Fitting an antibody to a Panagrolaimus C6 domain-containing protein

The most distinctive residue of this site was a tyrosine on one of the target's strands, with two other aromatic rings nearby and largely polar loops around them. The target was a C6 domain-containing protein from an unclassified Panagrolaimus, or possibly one domain of it.

The target sequence was: MAGPISMTGGCNTVTITCTAQTAGFDIYMDFDNGANNPDTNQMNPVAALLTCNAAGAWEYMSGIAMASYQITTISCFEYDPG

The binder, an antibody Fv, began as: VH: DVQLQESGPSLVKPSQTLSLTCSVTGDSLTRNIWSWIRKFPGNRLEYMGYVSFRGYTVYNPSLKSRISITRDTSKNQYYLDLNSVTTEDTATYYCANGHGRYWGQGTLVTVSA VL: DIVLTQSPATLSVTPGNSVSLSCRASQSVDNGLHWYQQKSHESPRLLIKFASTLLSGIPSRFSGSGSGTDFTLSINSVETEDFGMYFCQQVYTQHETFGGGTKLEIK

Predicted structure:
């Protein structure tokens, strides 16, 4: 699930990776019970790089939104894409 | 067998809302990602958006102010509403699963006064 | 948005010859690229998923290659049933896009 933790500029980063356990299936990852999702989201595996902010909360940087936002939960669904 | 079928009116007047239904059999709306795609005259395809496992939606930014995708899991149907249509919205509309393995047959919607 | 440019726009071929169709992305999409065939009056038919994975039931004369920004669909020994439109689609980002298509027609 979680990727390696790194220390960059005094802030921890972590990569959360979900990998489908069933051959031929893909992963859909969402944040905060579906309120948001990573930019690349419908593959196998799906990974999200998170950074900490000054308040100690995890943030996801979205290149599509050109913004970072806090997240509290991550869910992964494996599904048969066809 | 997963099957999708579009239904709705074939003629819509400008400024009105285009509303379509996709009926799905052979899979549950909560077990996949479900999308709408349209094909314009001249063979250009446009991805319109999808509804996900929890019912959240992602829309093509060019349509974001006019599009709504909703679903009814008890009927295993999902819907497209496109507001304020113009003749440029004339197209064949398809429903499909997330990565396009299964498609409906498509329905031509003409926007004309 | 990621723009997919397909070339050539039209490709004329005598059955039995082989062809390659190009799809180029404006930025990397890794292997998140699908290929479709669409014949007149039919829905699109998925041929290749994730750049190179041939779908079950698609003839082995079809193959896909490439990653990043440059992708190729190859058809060995074109058959008369292969004529029609071919589209690429990027599925790397949630704002998925299609290429403009290549028309494969009889020479």
């Amino acid at each position: 699930m979680a990727g390696p933790i790194s220390m960059t500029g005094g802030c921890n980063t972590v990569t959360i990776t979900c990998t489908a356990q069933t051959a031929g299936f893909d992963i859909y990852m969402d944040f905060d019970n579906g309120a948001n999702n990573p930019d690349t989201n419908q593959m196998n595996p799906v990974a999200a790089l998170l950074t900490c902010n000054a308040a100690g909360a995890w943030e996801y940087m979205s290149g599509i939104a050109m913004a970072s936002y806090q997240i509290t939960t991550i869910s992964c669904f494996e599904y048969d894409p066809g | 067998d997963v099957q999708l079928q579009e239904s709705g009116p074939s003629l819509v007047k400008p400024s009105q809302t285009l509303s379509l239904t996709c009926s799905v059999t052979g899979d549950s709306l909560t077990r996949n990602i479900w999308s709408w795609i349209r094909k314009f005259p001249g063979n250009r395809l446009e991805y319109m958006g999808y509804v996900s496992f929890r019912g959240y939606t992602v829309y093509n930014p060019s349509l974001k102010s006019r599009i709504s995708i909703t679903r009814d899991t008890s009927k295993n149907q999902y819907y497209l509403d496109l507001n304020s249509v113009t003749t440029e919205d004339t197209a064949t509309y398809y429903c499909a699963n997330g990565h396009g393995r299964y498609w409906g047959q498509g329905t031509l919607v003409t926007v004309s006064a | 948005d990621i723009v997919l440019t397909q070339s050539p726009a039209t490709l004329s071929v005598t059955p039995g010859n082989s062809v390659s169709l190009s799809c180029r992305a404006s930025q990397s999409v890794d292997n998140g690229l699908h290929w479709y065939q669409q014949k007149s009056h039919e829905s699109p038919r998925l041929l290749i998923k994730f750049a190179s994975t041939l779908l079950s039931g698609i003839p082995s004369r079809f193959s896909g290659s490439g990653s990043g920004t440059d992708f190729t669909l190859s058809i060995n020994s074109v058959e008369t049933e292969d004529f029609g439109m071919y589209f690429c689609q990027q599925v790397y980002t949630q704002h998925e896009t299609f290429g403009g298509g290549t028309k494969l027609e009889i020479k």

I use HC and LC for the binder's heavy and light chains, and numbering runs sequentially along each chain. Every structure and effect here is a model's prediction, and none was tested by experiment.

That tyrosine was the target's Tyr28, and its companions were Phe77 and Tyr79. At the start, CDR-H1 and CDR-H2 covered these rings, CDR-H3 reached the target's C terminus, and the light chain met the loop from Asn37 to Met43. Each design was built on the current lead and compared with it.

The first design changed LC tyrosine 92 to aspartate in CDR-L3. The tyrosine had rested against target Thr40 and hydrogen-bonded to it through its own backbone. Predicted affinity fell. The aspartate only grazed target Asp39, and LC Gln94 lost its hydrogen bond to target Asn37. Removing a ring and placing one acid near another probably both hurt.

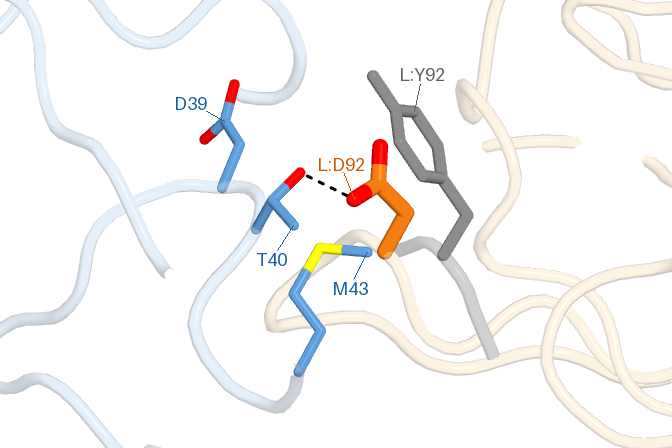
LC tyrosine 92 to aspartate, with the old side chain gray, the new one orange, and target Asp39, Thr40 and Met43 blue. Here and below, any dashes link polar atoms that lie close in one sampled model; some don't hold up in repeat predictions, and the text doesn't count them.

The next design combined HC serine 52 to alanine and HC tyrosine 56 to glycine, both in CDR-H2, with LC asparagine 31 to serine in CDR-L1. On the target, the serine had touched Tyr28, the tyrosine had covered Gly34 and Ala35, and the asparagine had brushed Met43. The modelled interface improved, and this became the current lead. The alanine still met Tyr28, while the other two new residues made only faint contact. Elsewhere, HC Asn32 settled against target Tyr79, and HC Arg54 and LC Glu96 gained hydrogen bonds to target Asn33 and Gln42, respectively. Smaller side chains may have let the loops seat better, though no single mutation could be credited.

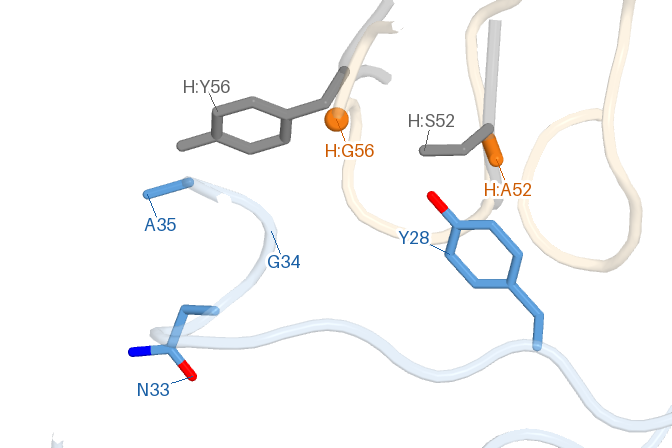
HC tyrosine 56 to glycine and serine 52 to alanine, with target Tyr28, Asn33, Gly34 and Ala35.

Then came HC isoleucine 33 to phenylalanine in CDR-H1, HC arginine 101 to lysine in CDR-H3, and LC valine 91 to glutamine in CDR-L3. The isoleucine had sat among target Tyr28, Gln42 and Tyr79, the arginine against Gly82, and the valine just within reach of Gln42. The result was a predicted loss. The phenylalanine and lysine kept those partners and the glutamine hydrogen-bonded to Gln42, but HC Asn97 and Tyr102 lost contacts with the target's C terminus. The cause could not be isolated from this design alone.

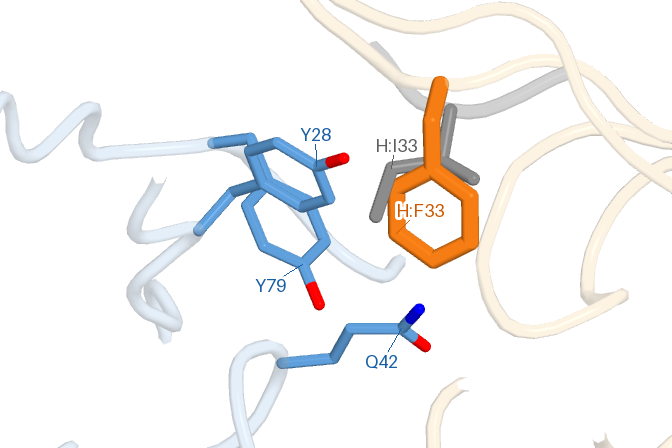
HC isoleucine 33 to phenylalanine, with target Tyr28, Gln42 and Tyr79.

In CDR-H2, HC tyrosine 50 to asparagine replaced a residue that had leaned on target Tyr28 and hydrogen-bonded to both Tyr28 and Asn41. The mutation was predicted to be neutral and was not kept. The asparagine held no steady contact with the target, so the contacts did not explain this tolerance.

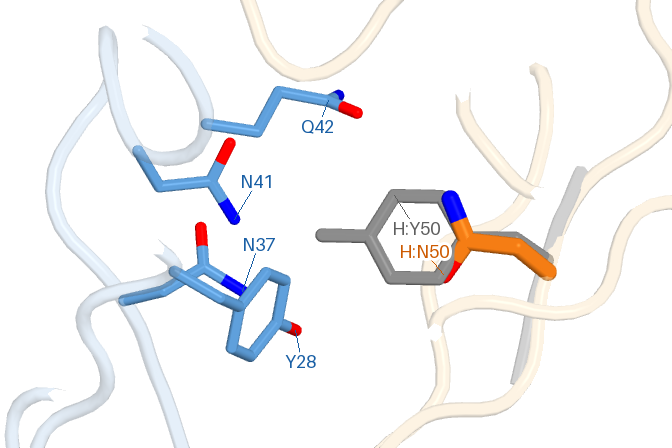
HC tyrosine 50 to asparagine, with target Tyr28, Asn37, Asn41 and Gln42.

In the same loop, HC phenylalanine 53 to tyrosine added a hydroxyl to a ring nestled against target Tyr28, Phe77 and Tyr79. Predicted affinity fell sharply. The new ring kept Tyr28 and Phe77, but both it and HC Asn32 lost Tyr79. This aromatic patch apparently had little room for an added polar group.

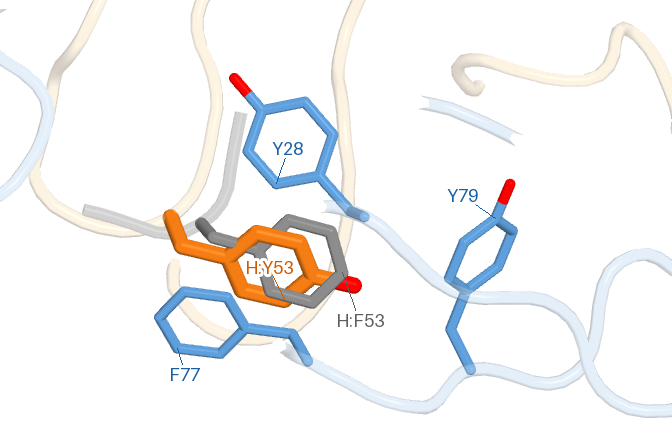
HC phenylalanine 53 to tyrosine, with target Tyr28, Phe77 and Tyr79.

One position along, a design changed HC arginine 54 to serine. The arginine had formed a salt bridge with target Asp30, hydrogen-bonded to Asn33 and Ser75, and lain against Asn33 and Phe77. The mutation was computed to be favorable and joined the current lead. The serine hydrogen-bonded to Asp30 and still touched Asn33. Perhaps a short hydroxyl side chain satisfied the acid without the cost of ordering and desolvating a long, charged one.

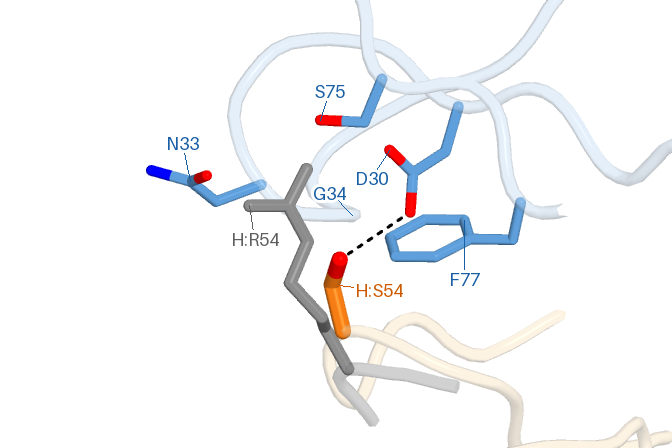
HC arginine 54 to serine, with target Asp30, Asn33, Ser75 and Phe77.

HC isoleucine 33 to leucine moved the branch point of the side chain lying among target Tyr28, Gln42 and Tyr79. Predicted affinity was essentially unchanged, and isoleucine stayed. Leucine reached the same partners, which suggested that either aliphatic shape fitted.

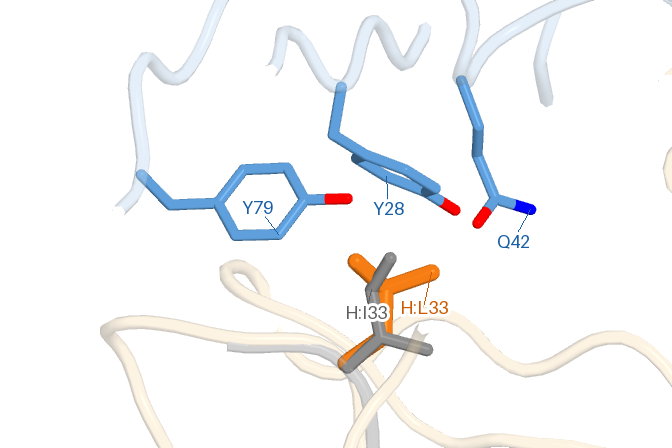
HC isoleucine 33 to leucine, with target Tyr28, Gln42 and Tyr79.

Also in CDR-H1, HC arginine 31 to isoleucine altered a residue that had only skimmed target Tyr79. This was computed to be neutral and was left behind. The isoleucine made equally slight contact, so the position was probably too peripheral for the change to matter.

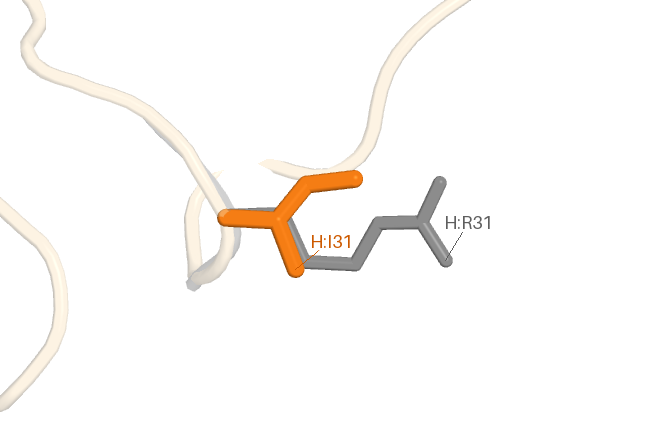
HC arginine 31 to isoleucine, with no target residue close enough to be drawn.

In CDR-L3, a design changed LC histidine 95 to asparagine, where the histidine had brushed target Ile64. The modelled interface neither improved nor deteriorated, and the current lead stood. The asparagine also just reached Ile64, and presumably neither side chain contributed much.

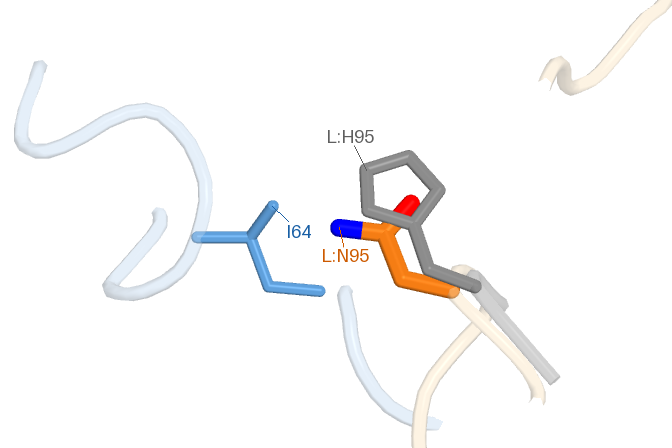
LC histidine 95 to asparagine, with target Ile64.

HC tyrosine 50 to asparagine then returned, now alongside HC Ser54, again replacing the ring that bonded to target Tyr28 and Asn41. Predicted affinity held about level, and tyrosine was retained. Once more the asparagine found no lasting partner, suggesting that the tyrosine's contacts brought little net benefit.

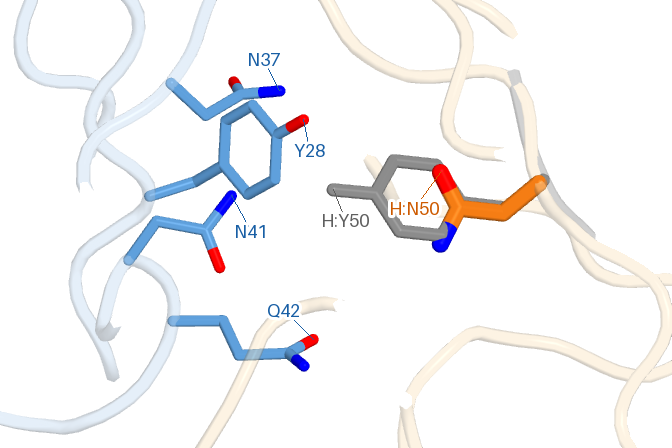
HC tyrosine 50 to asparagine, beside target Tyr28, Asn37, Asn41 and Gln42.

Next, HC isoleucine 33 to phenylalanine was made alone, at the meeting point of target Tyr28, Gln42 and Tyr79. It was predicted to be deleterious. The ring touched the same residues, but HC Asn97 lost its hydrogen bond to the backbone of target Pro81, as in the earlier combination. Since leucine had been tolerated, the extra bulk likely nudged the neighboring contacts apart.

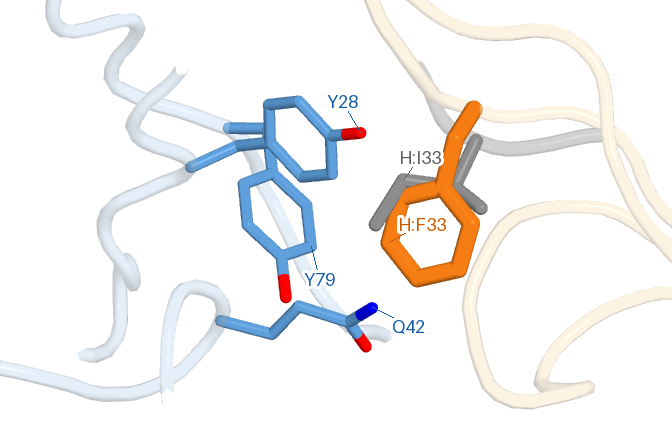
HC isoleucine 33 to phenylalanine, beside target Tyr28, Gln42 and Tyr79.

In CDR-H3, HC arginine 101 to tyrosine replaced a side chain that had rested on target Gly82. Predicted affinity rose, making this the current lead. The tyrosine covered both Pro81 and Gly82, and the framework residue LC Lys49 gained a salt bridge with target Asp26, although HC Ile33 lost target Tyr79 and HC His99 lost Tyr79 and Pro81. Aromatic rings often stack well on proline, which may have outweighed those losses.

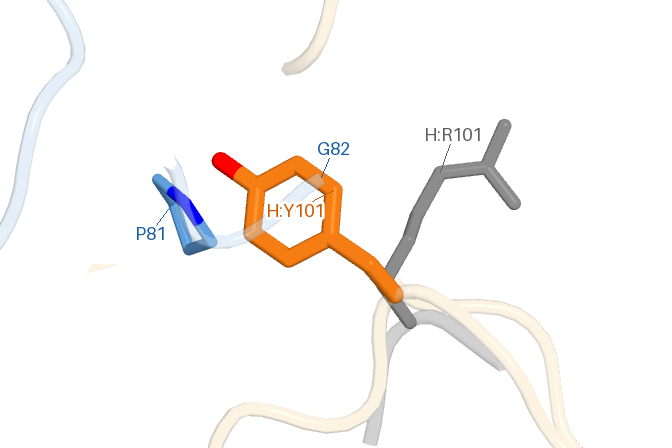
HC arginine 101 to tyrosine, with target Pro81 and Gly82.

Another design combined HC phenylalanine 53 to tryptophan, HC tyrosine 101 to alanine and HC tyrosine 102 to phenylalanine. The first position had engaged the target's aromatic patch, the second Pro81 and Gly82, and the third Gly82. The modelled interface deteriorated severely. The binder could not be placed reliably, so there were no new contacts to interpret. Crowding at the patch and loss of the ring against proline were plausible causes, but could not be separated.

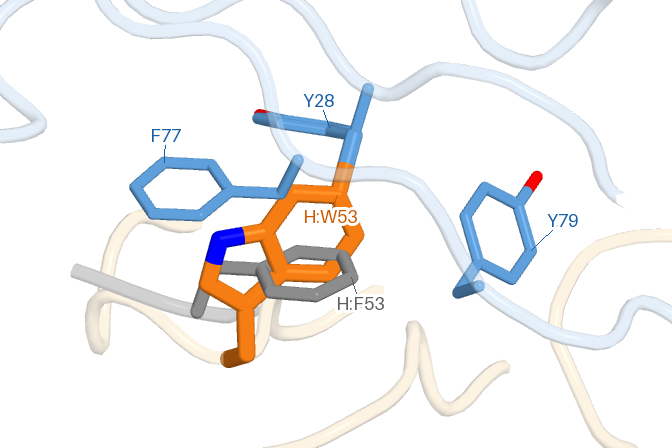
HC phenylalanine 53 to tryptophan, with target Tyr28, Phe77 and Tyr79.

LC tyrosine 92 to methionine changed a residue that by now lay against both Thr40 and Met43 of the target. It was computed to be unfavorable. The methionine touched Met43 and made a backbone hydrogen bond to Thr40, but no longer packed against Thr40. Some heavy-chain contacts returned, while the salt bridge from LC Lys49 disappeared. Taken with the aspartate result, this suggested that the loop preferred a broad ring.

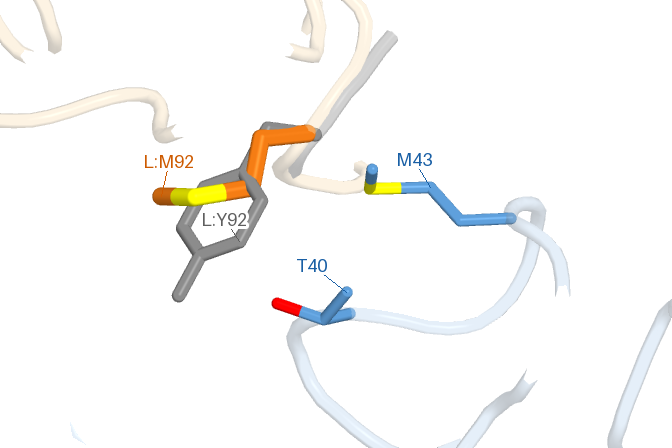
LC tyrosine 92 to methionine, with target Thr40 and Met43.

HC phenylalanine 53 to asparagine put a small amide where the ring had met target Tyr28, Phe77 and Tyr79. The predicted loss was large. The binder shifted, leaving the asparagine in faint contact with target Asn41 and Gln42, and HC Tyr50, Ser54 and His99 all lost interactions. The phenyl ring had probably anchored the whole arrangement.

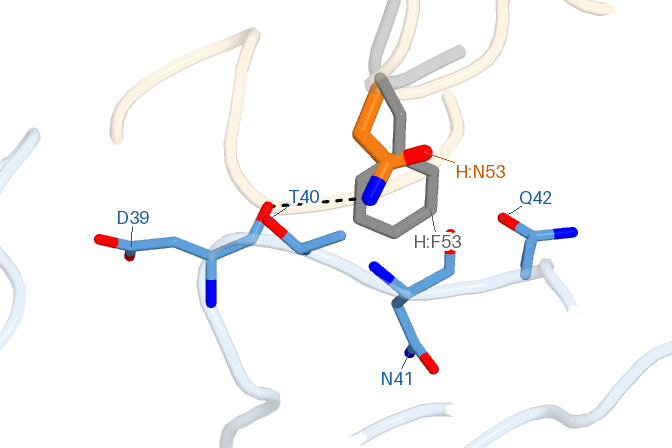
HC phenylalanine 53 to asparagine, with the old binder laid onto the new pose near target Asp39, Thr40, Asn41 and Gln42.

The best design overall therefore carried HC serine 52 to alanine, arginine 54 to serine, tyrosine 56 to glycine and arginine 101 to tyrosine, plus LC asparagine 31 to serine. Its predicted gain over the start was large, and its interface was modelled with confidence.

Its sequence was: VH: DVQLQESGPSLVKPSQTLSLTCSVTGDSLTRNIWSWIRKFPGNRLEYMGYVAFSGGTVYNPSLKSRISITRDTSKNQYYLDLNSVTTEDTATYYCANGHGYYWGQGTLVTVSA VL: DIVLTQSPATLSVTPGNSVSLSCRASQSVDSGLHWYQQKSHESPRLLIKFASTLLSGIPSRFSGSGSGTDFTLSINSVETEDFGMYFCQQVYTQHETFGGGTKLEIK

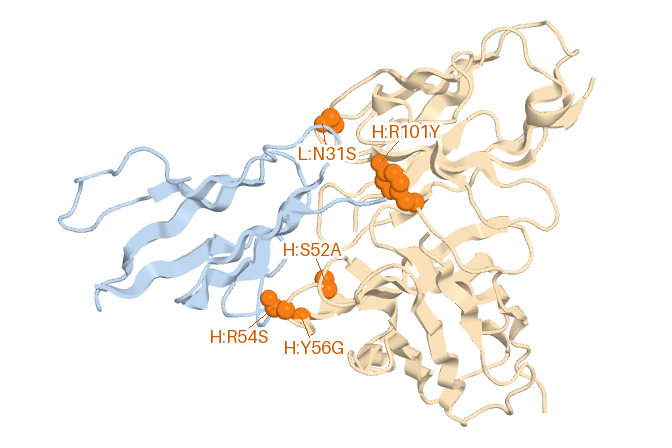
The final complex, with the target pale blue, the binder pale orange, and side chains that differ from the start as orange spheres.

So what did this target want? Above all, the predictions favored phenylalanine at HC 53 against target Tyr28, Phe77 and Tyr79, supported by a medium aliphatic side chain at HC 33. They favored serine at HC 54 facing target Asp30, tyrosine at HC 101 over Pro81 and Gly82, and tyrosine at LC 92 along Thr40 and Met43. Small residues at HC 52, HC 56 and LC 31 were favored as a group, while HC 31, HC 50 and LC 95 tolerated the replacements tried. The predictions argued against tyrosine or asparagine at HC 53, and less certainly tryptophan, as well as phenylalanine at HC 33 and giving up the ring at LC 92.